User: I have a 94-residue minibinder designed against RDF protein.

Target: MSKVIVNKVAIARFLRERGIPTRESIFASVILGNAGIDLPEIADAFDVAAENPPRFQAVYDALEAAHVQSQSPTVLADELALNR

Starting design: HSLSFKELVEEILKYLSPEDRERFIKKMKKLMKDLKKGGEGVEEALEELIDLLAEILKKIHKKGNKEAIFYFIIFIIYFYRALSNGEFFKDFLQ

Predicted complex (target, then binder):
């Protein structure tokens, strides 16, 4: 298994361990891996967020409070049809 | 008060050069246009956007900006969720 694939798998697992759903974790891991960001740097970014909880908690809360609930491109297409 | 998706996008744009900002907006509009056409070309438009996001994130990574890396991770997750609902594209295209 190539180093690039192993890195992306590790990133996805790290994100899943933080409560991020599987599909989102995989999607983010592809972009992060393609950017050449390794797991220690991602973990450090999360540690920095934890050092300033009120600021970064507002970002986490926005993600959870977003009005987006769907996990399907089909719902996106249906929504667009309603807004012709 | 929580951040809307539009506010999150505005926060991300602070880390982009004017050129990268324009490219990002163009790619998002292309993806939205292809989605309205019943999905033809969506896979290609999404691939192009993913490549651009990775390119931008590589630039931010080289600068060592950990705060920007964290914001981009949150944006990527939010973007995936917004893609599933369509609310992202309504607000952004206005």

How does it sit?

Reply: All structures and binding effects here come from a predictive model, with nothing measured in a laboratory. Binder helices 3 and 4 make most of the contacts. Binder F70, I73, I74, I76 and I77 cover a hydrophobic surface that includes target F27, I31, L32, F46, V59 and L63. Around it, binder K66, E67 and R81 form salt bridges with target D44, R55 and E24, respectively.

User: Would the L83V variant bind the target less well than the starting design?

Reply: No, it is predicted to bind about as well. Neither leucine nor valine at this helix 4 position holds a steady target contact, which probably explains the indifference. The starting design remains the baseline.

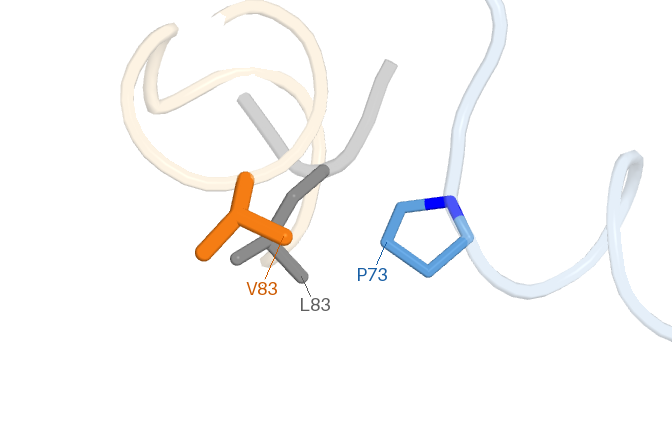
L83V near target P73, with the old binder overlaid on the new pose; close-ups show old side chains in gray, new ones in orange and target residues in blue. These views use one predicted model apiece and draw its polar contacts as dashes; only those that persist from model to model count as bonds in the text.

User: Hypothetically, would F70Y make binding worse or better?

Reply: Neither, according to the prediction. Tyrosine keeps this helix 4 ring against target A45, F46, A49 and F56, and adds packing and a hydrogen bond with target Y60. The new bond may only repay the cost of taking a hydroxyl out of water. F70 stays.

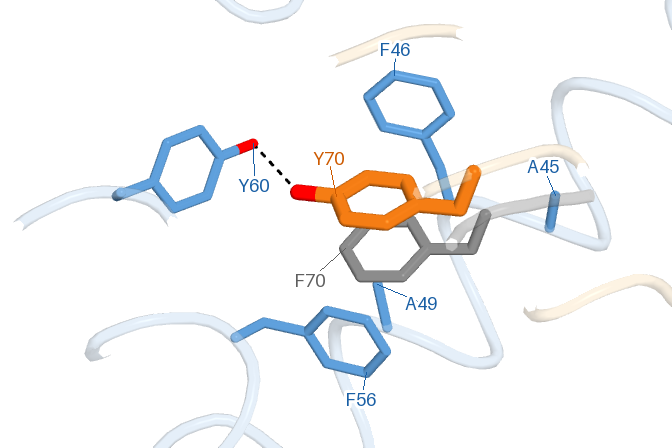
F70Y with target A45, F46, A49, F56 and Y60.

User: Does A54I improve affinity?

Reply: Yes, predicted affinity improves. In helix 3, alanine touches only target N34, whereas isoleucine also reaches I31 and A35. The binder repositions, with its I73 gaining target I42 and its L53 losing target I31. The larger hydrophobic side chain probably fills spare room. A54I enters the baseline.

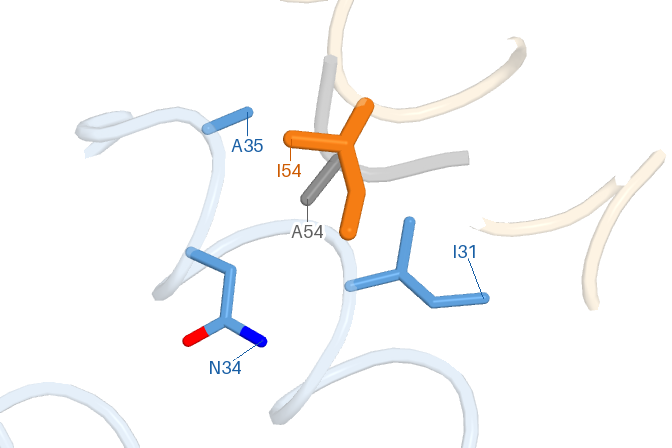
A54I with target I31, N34 and A35.

User: Might I69Y/Y78M be expected to bind more poorly?

Reply: Yes, far poorer binding is expected. In the baseline's helix 4, I69 rests on target A45, and Y78 on target A62 and A66. The model cannot place the variant reliably, so there are no new contacts to interpret. Tyrosine could be too bulky at 69, but either substitution may be responsible. Neither is kept.

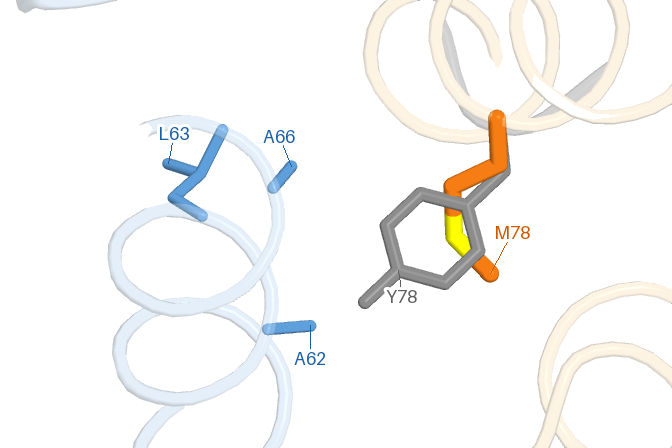
Y78M with target A62, L63 and A66, the variant overlaid on the earlier pose.

User: Would E67M/I69M bind less well than the baseline?

Reply: No, it should bind about as well. Binder residue 67 trades target F56 for V48 and A49, while methionine at 69 keeps target A45 and adds I37. Binder I54 loses target I31. A flexible chain seems tolerable at 69, but the baseline is unchanged.

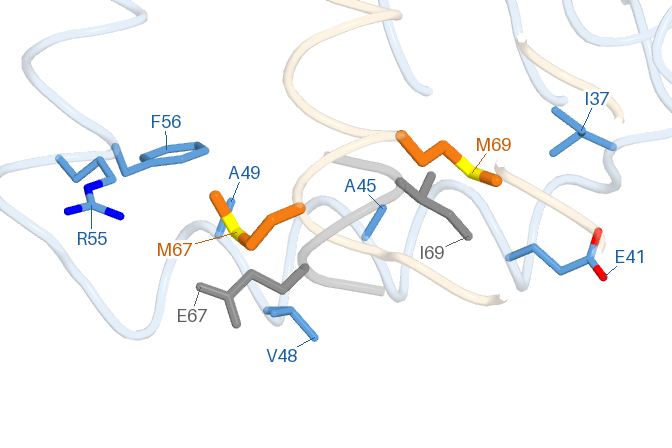
E67M/I69M with target I37, A45, V48, A49 and F56.

User: Would L3M make binding worse or better?

Reply: Neither, in the model. Leucine in the binder's N-terminal loop touches target A58 and V59, and methionine keeps only V59. That small loss at the edge seems to matter little. L3 stays.

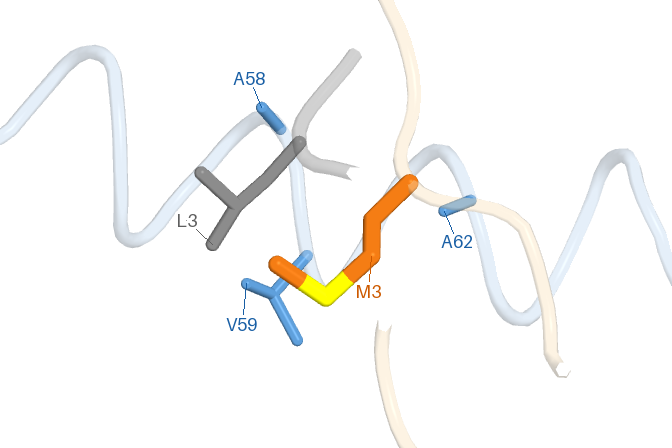
L3M with target A58, V59 and A62.

User: Can you tell me whether L35I/I69F improves affinity?

Reply: No, predicted affinity drops sharply. Binder residue 35, in helix 2, has no stable target contact either way. Phenylalanine at 69 reaches target L32, I37 and I42 as well as A45, but the pose moves, and binder I54, K66 and I73 each lose a contact. Both variants with a ring at 69 fare badly, suggesting crowding, although each carries a second substitution. The pair is dropped.

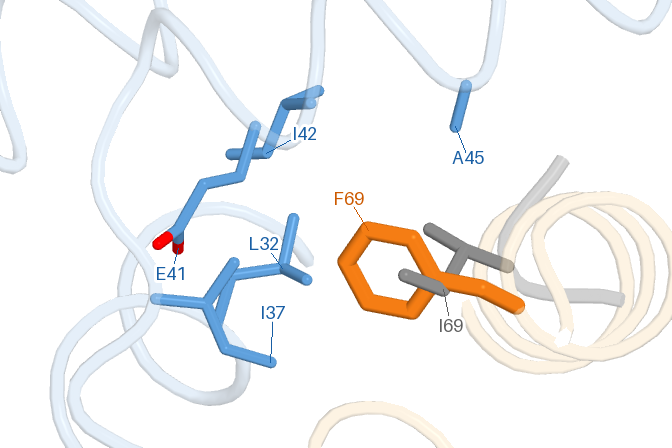
I69F with target L32, I37, I42 and A45.

User: Might I74L/I77D bind more poorly?

Reply: Yes, much poorer binding is expected. In helix 4, leucine at 74 preserves the contacts with target V59 and L63. Aspartate at 77 loses isoleucine's contact with target I20 and puts a negative charge beside target E24, and the binder shifts. Repulsion and lost hydrophobic packing are the likely causes, though I77D is not isolated. The baseline stands.

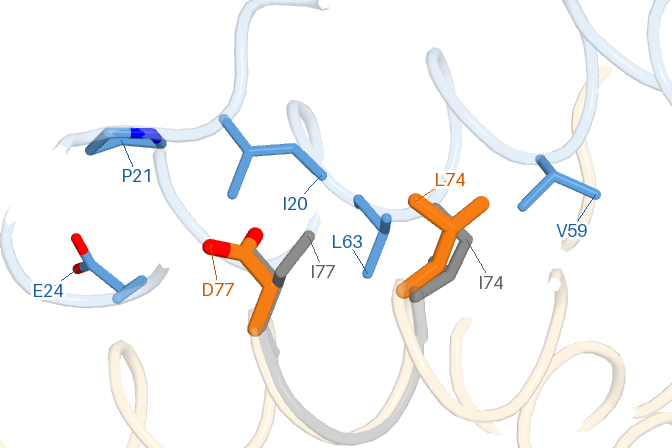
I74L/I77D with target I20, E24, V59 and L63, the old binder overlaid on the new pose.

User: Would I77D/Y80R bind less well than the baseline?

Reply: Yes, it is predicted to bind far less well, and no dependable pose emerges. In the baseline, binder I77 lies against target I20 and E24, and binder Y80 against target R23, E24 and F27. The recurrence of I77D strengthens the suspicion against it, though arginine near target R23 could also hurt. Neither is adopted.

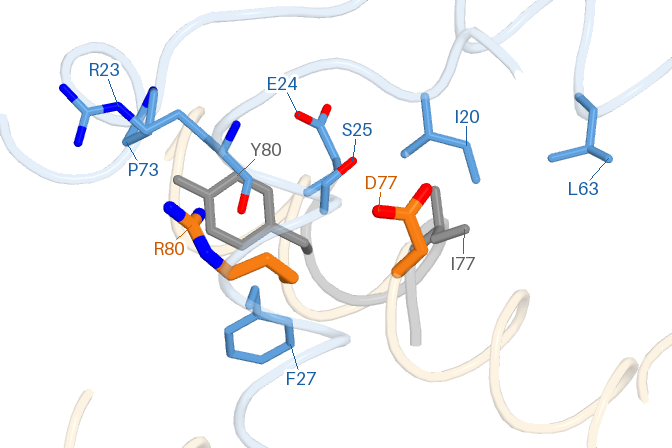
I77D/Y80R with target I20, R23, E24 and F27, the variant overlaid on the earlier pose.

User: Hypothetically, is L57F/S84E worse or better?

Reply: Worse, by prediction. In helix 3, phenylalanine adds target I31 and L32 to leucine's contacts with A35 and I37. In helix 4, glutamate makes a salt bridge to target R23 where serine had no steady partner. These gains do not explain the decline, though the altered pose might reflect crowding by the ring. Both are set aside.

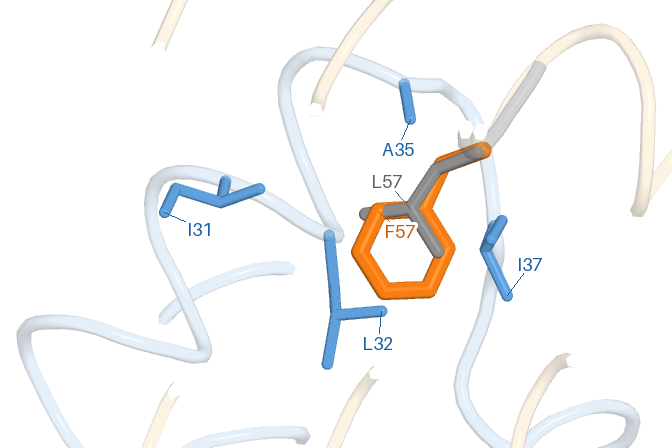
L57F with target I31, L32, A35 and I37.

User: Does K58Q/Y71D improve affinity?

Reply: Yes, modelled affinity improves. Binder residue 58, in helix 3, touches target A35 either way. In helix 4, Y71 lies on target F56 and V59, while aspartate instead forms a salt bridge with target R55. The pose adjusts, bringing binder E43 and L46 onto target L76, and binder E47 onto target L80. The charge pairing is a plausible cause, but the substitutions cannot be separated. Both join A54I in the baseline.

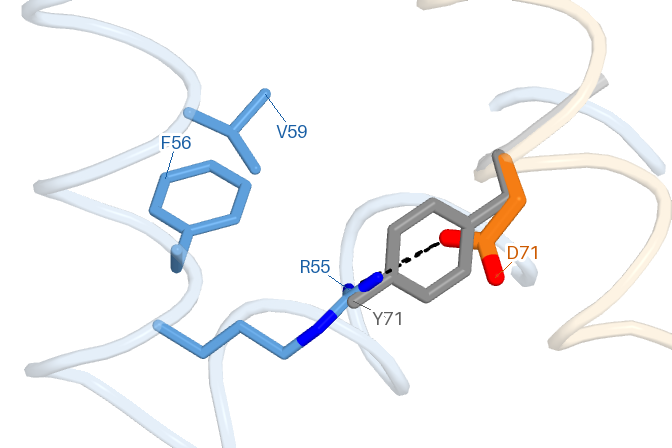
Y71D with target R55, F56 and V59.

User: Might L3S/K66F be expected to bind more poorly?

Reply: No, binding should be similar. Serine at binder position 3 gives up target V59. Phenylalanine at 66, in helix 4, loses lysine's salt bridge to target D44 and its contact with V48, but lies against E41, D44 and A45. The new packing may compensate. The baseline keeps L3 and K66.

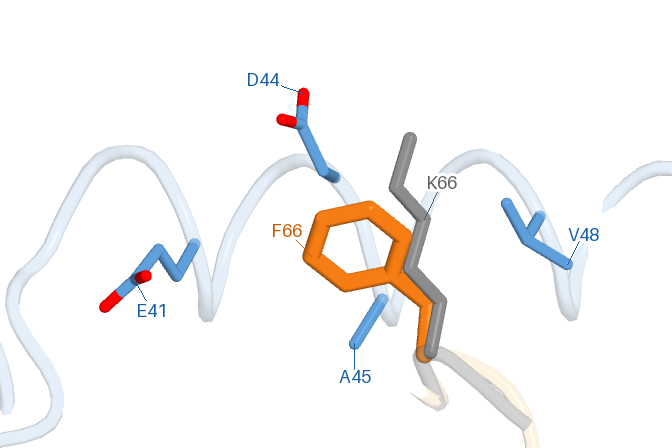
K66F with target E41, D44, A45 and V48.

User: Would D51Q/F79R bind less well than the baseline?

Reply: Yes, far less well in the prediction. Glutamine in helix 3 forfeits aspartate's salt bridge with target R84. In helix 4, phenylalanine rests on target F27, whereas arginine touches target L76 instead. The binder moves, and its E43, L46 and E47 lose their recently gained contacts. Losing either the charge pair or the aromatic packing could matter. Neither substitution is kept.

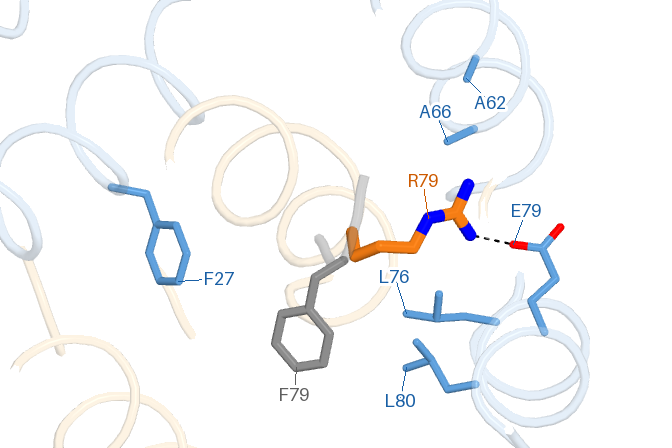
F79R with target F27, L76, E79 and L80.

User: Would Y78A/F92Y make binding worse or better?

Reply: Better, the model predicts. Binder Y78 packs against target A62 and L63 and hydrogen-bonds to the A62 backbone, while alanine only grazes that area. Residue 92, in the binder's C-terminal loop, has no steady contact before or after. In the shifted pose, binder S2 hydrogen-bonds to target D61 and binder L3 forms a backbone hydrogen bond with target A58, while binder E43, L46 and E47 lose their contacts. Removing bulk may allow this seating, though Y78A is not tested alone. Both enter the baseline.

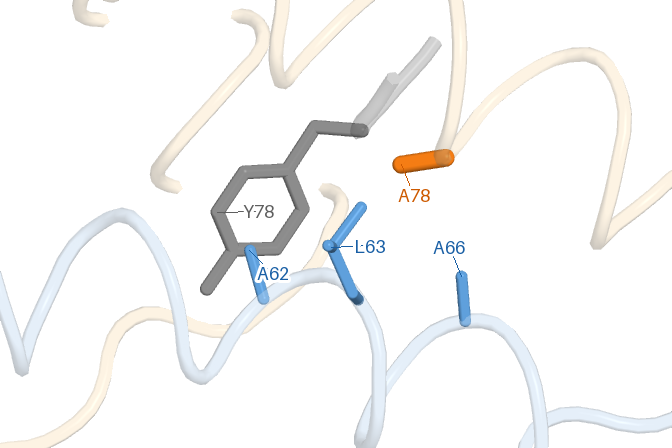
Y78A with target A62, L63 and A66.

User: Can you tell me whether R81P improves affinity?

Reply: No, predicted affinity drops. The binder's arginine forms a salt bridge with target E24, hydrogen-bonds to the target L63 backbone and packs against E24, L63 and H67. Proline retains only the packing with E24 and H67. The lost polar bonds probably matter, and proline may also distort helix 4. R81 stays.

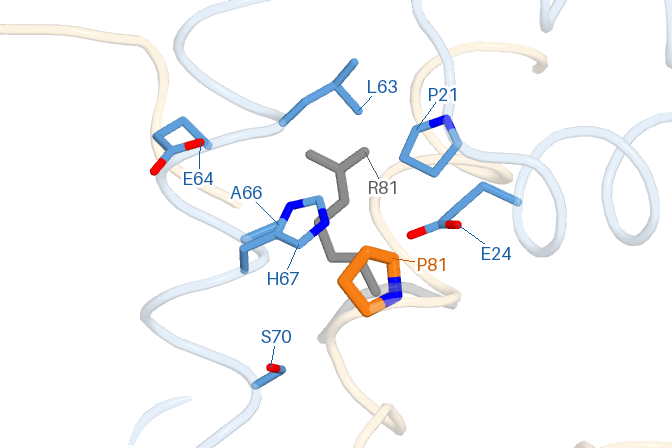
R81P with target E24, L63 and H67.

User: Might H61K/L83D bind more poorly?

Reply: Yes, poorer binding is expected. Lysine in helix 3 keeps histidine's contacts with target I37 and E41, adds G36, and turns the E41 hydrogen bond into a salt bridge. Binder L83 now rests on target L76, and aspartate loses that contact, merely brushing target S70. This loss may outweigh the new charge pair, though either substitution could be at fault. The baseline holds.

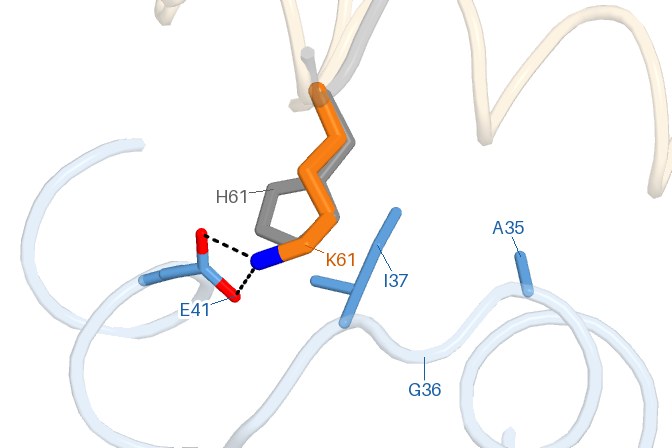
H61K with target G36, I37 and E41.

User: Would L3E/A82V bind less well than the baseline?

Reply: Yes, it is predicted to bind less well. Glutamate at binder position 3 loses the packing on target A58 and V59 and the backbone bond to A58, and binder S2 lets go of target D61. Valine in helix 4 packs against target L76, which alanine only skims. Methionine and serine were tolerated at 3 before that backbone bond formed, so the loop may matter more now, or valine may intrude. Neither is kept.

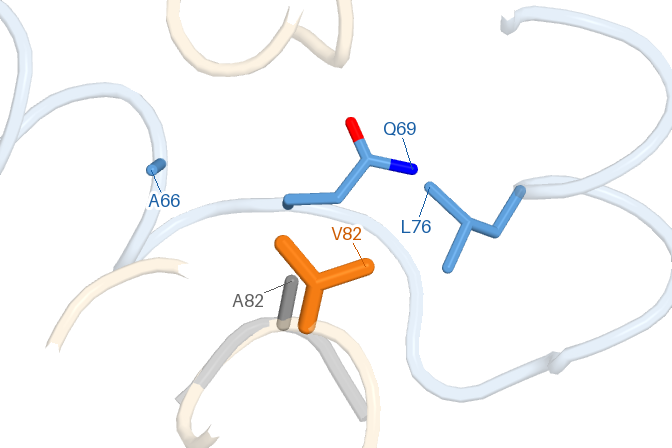
A82V with target A66, Q69 and L76.

User: Which design is best overall?

Reply: The A54I/K58Q/Y71D/Y78A/F92Y variant, which is predicted to bind far better than the start, with a confidently modelled interface.

Final design: HSLSFKELVEEILKYLSPEDRERFIKKMKKLMKDLKKGGEGVEEALEELIDLLIEILQKIHKKGNKEAIFDFIIFIIAFYRALSNGEFFKDYLQ

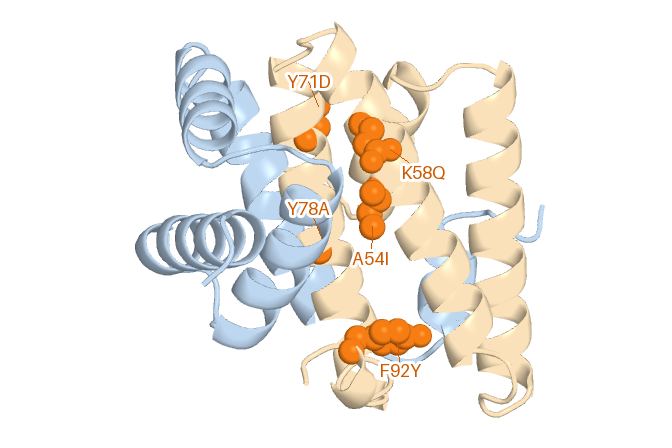
The final complex, with the target in pale blue, the binder in pale orange and side chains that differ from the start as orange spheres.

User: What does this target want from a binder?

Reply: The predictions favor a hydrophobic center on helix 4, with an aromatic ring at binder position 70 and aliphatic chains at 69, 73, 74, 76 and 77. On helix 3, isoleucine at 54 against target I31, N34 and A35 is the only gain traced to a single substitution. Binder helices 1 and 2 add hydrophobic contacts with target L76, L80 and L82.

At the edges, they favor binder R81 opposite target E24 and, on evidence from paired substitutions, an aspartate at 71 opposite target R55 and a small residue at 78.

They disfavor proline at binder position 81. Less certainly, because these changes come in pairs, they disfavor rings at 57 and 69, acids at 3, 77 and 83, and the combined loss of D51 and F79. Extra contacts alone do not assure better predicted binding, especially when they unsettle the rest of the interface.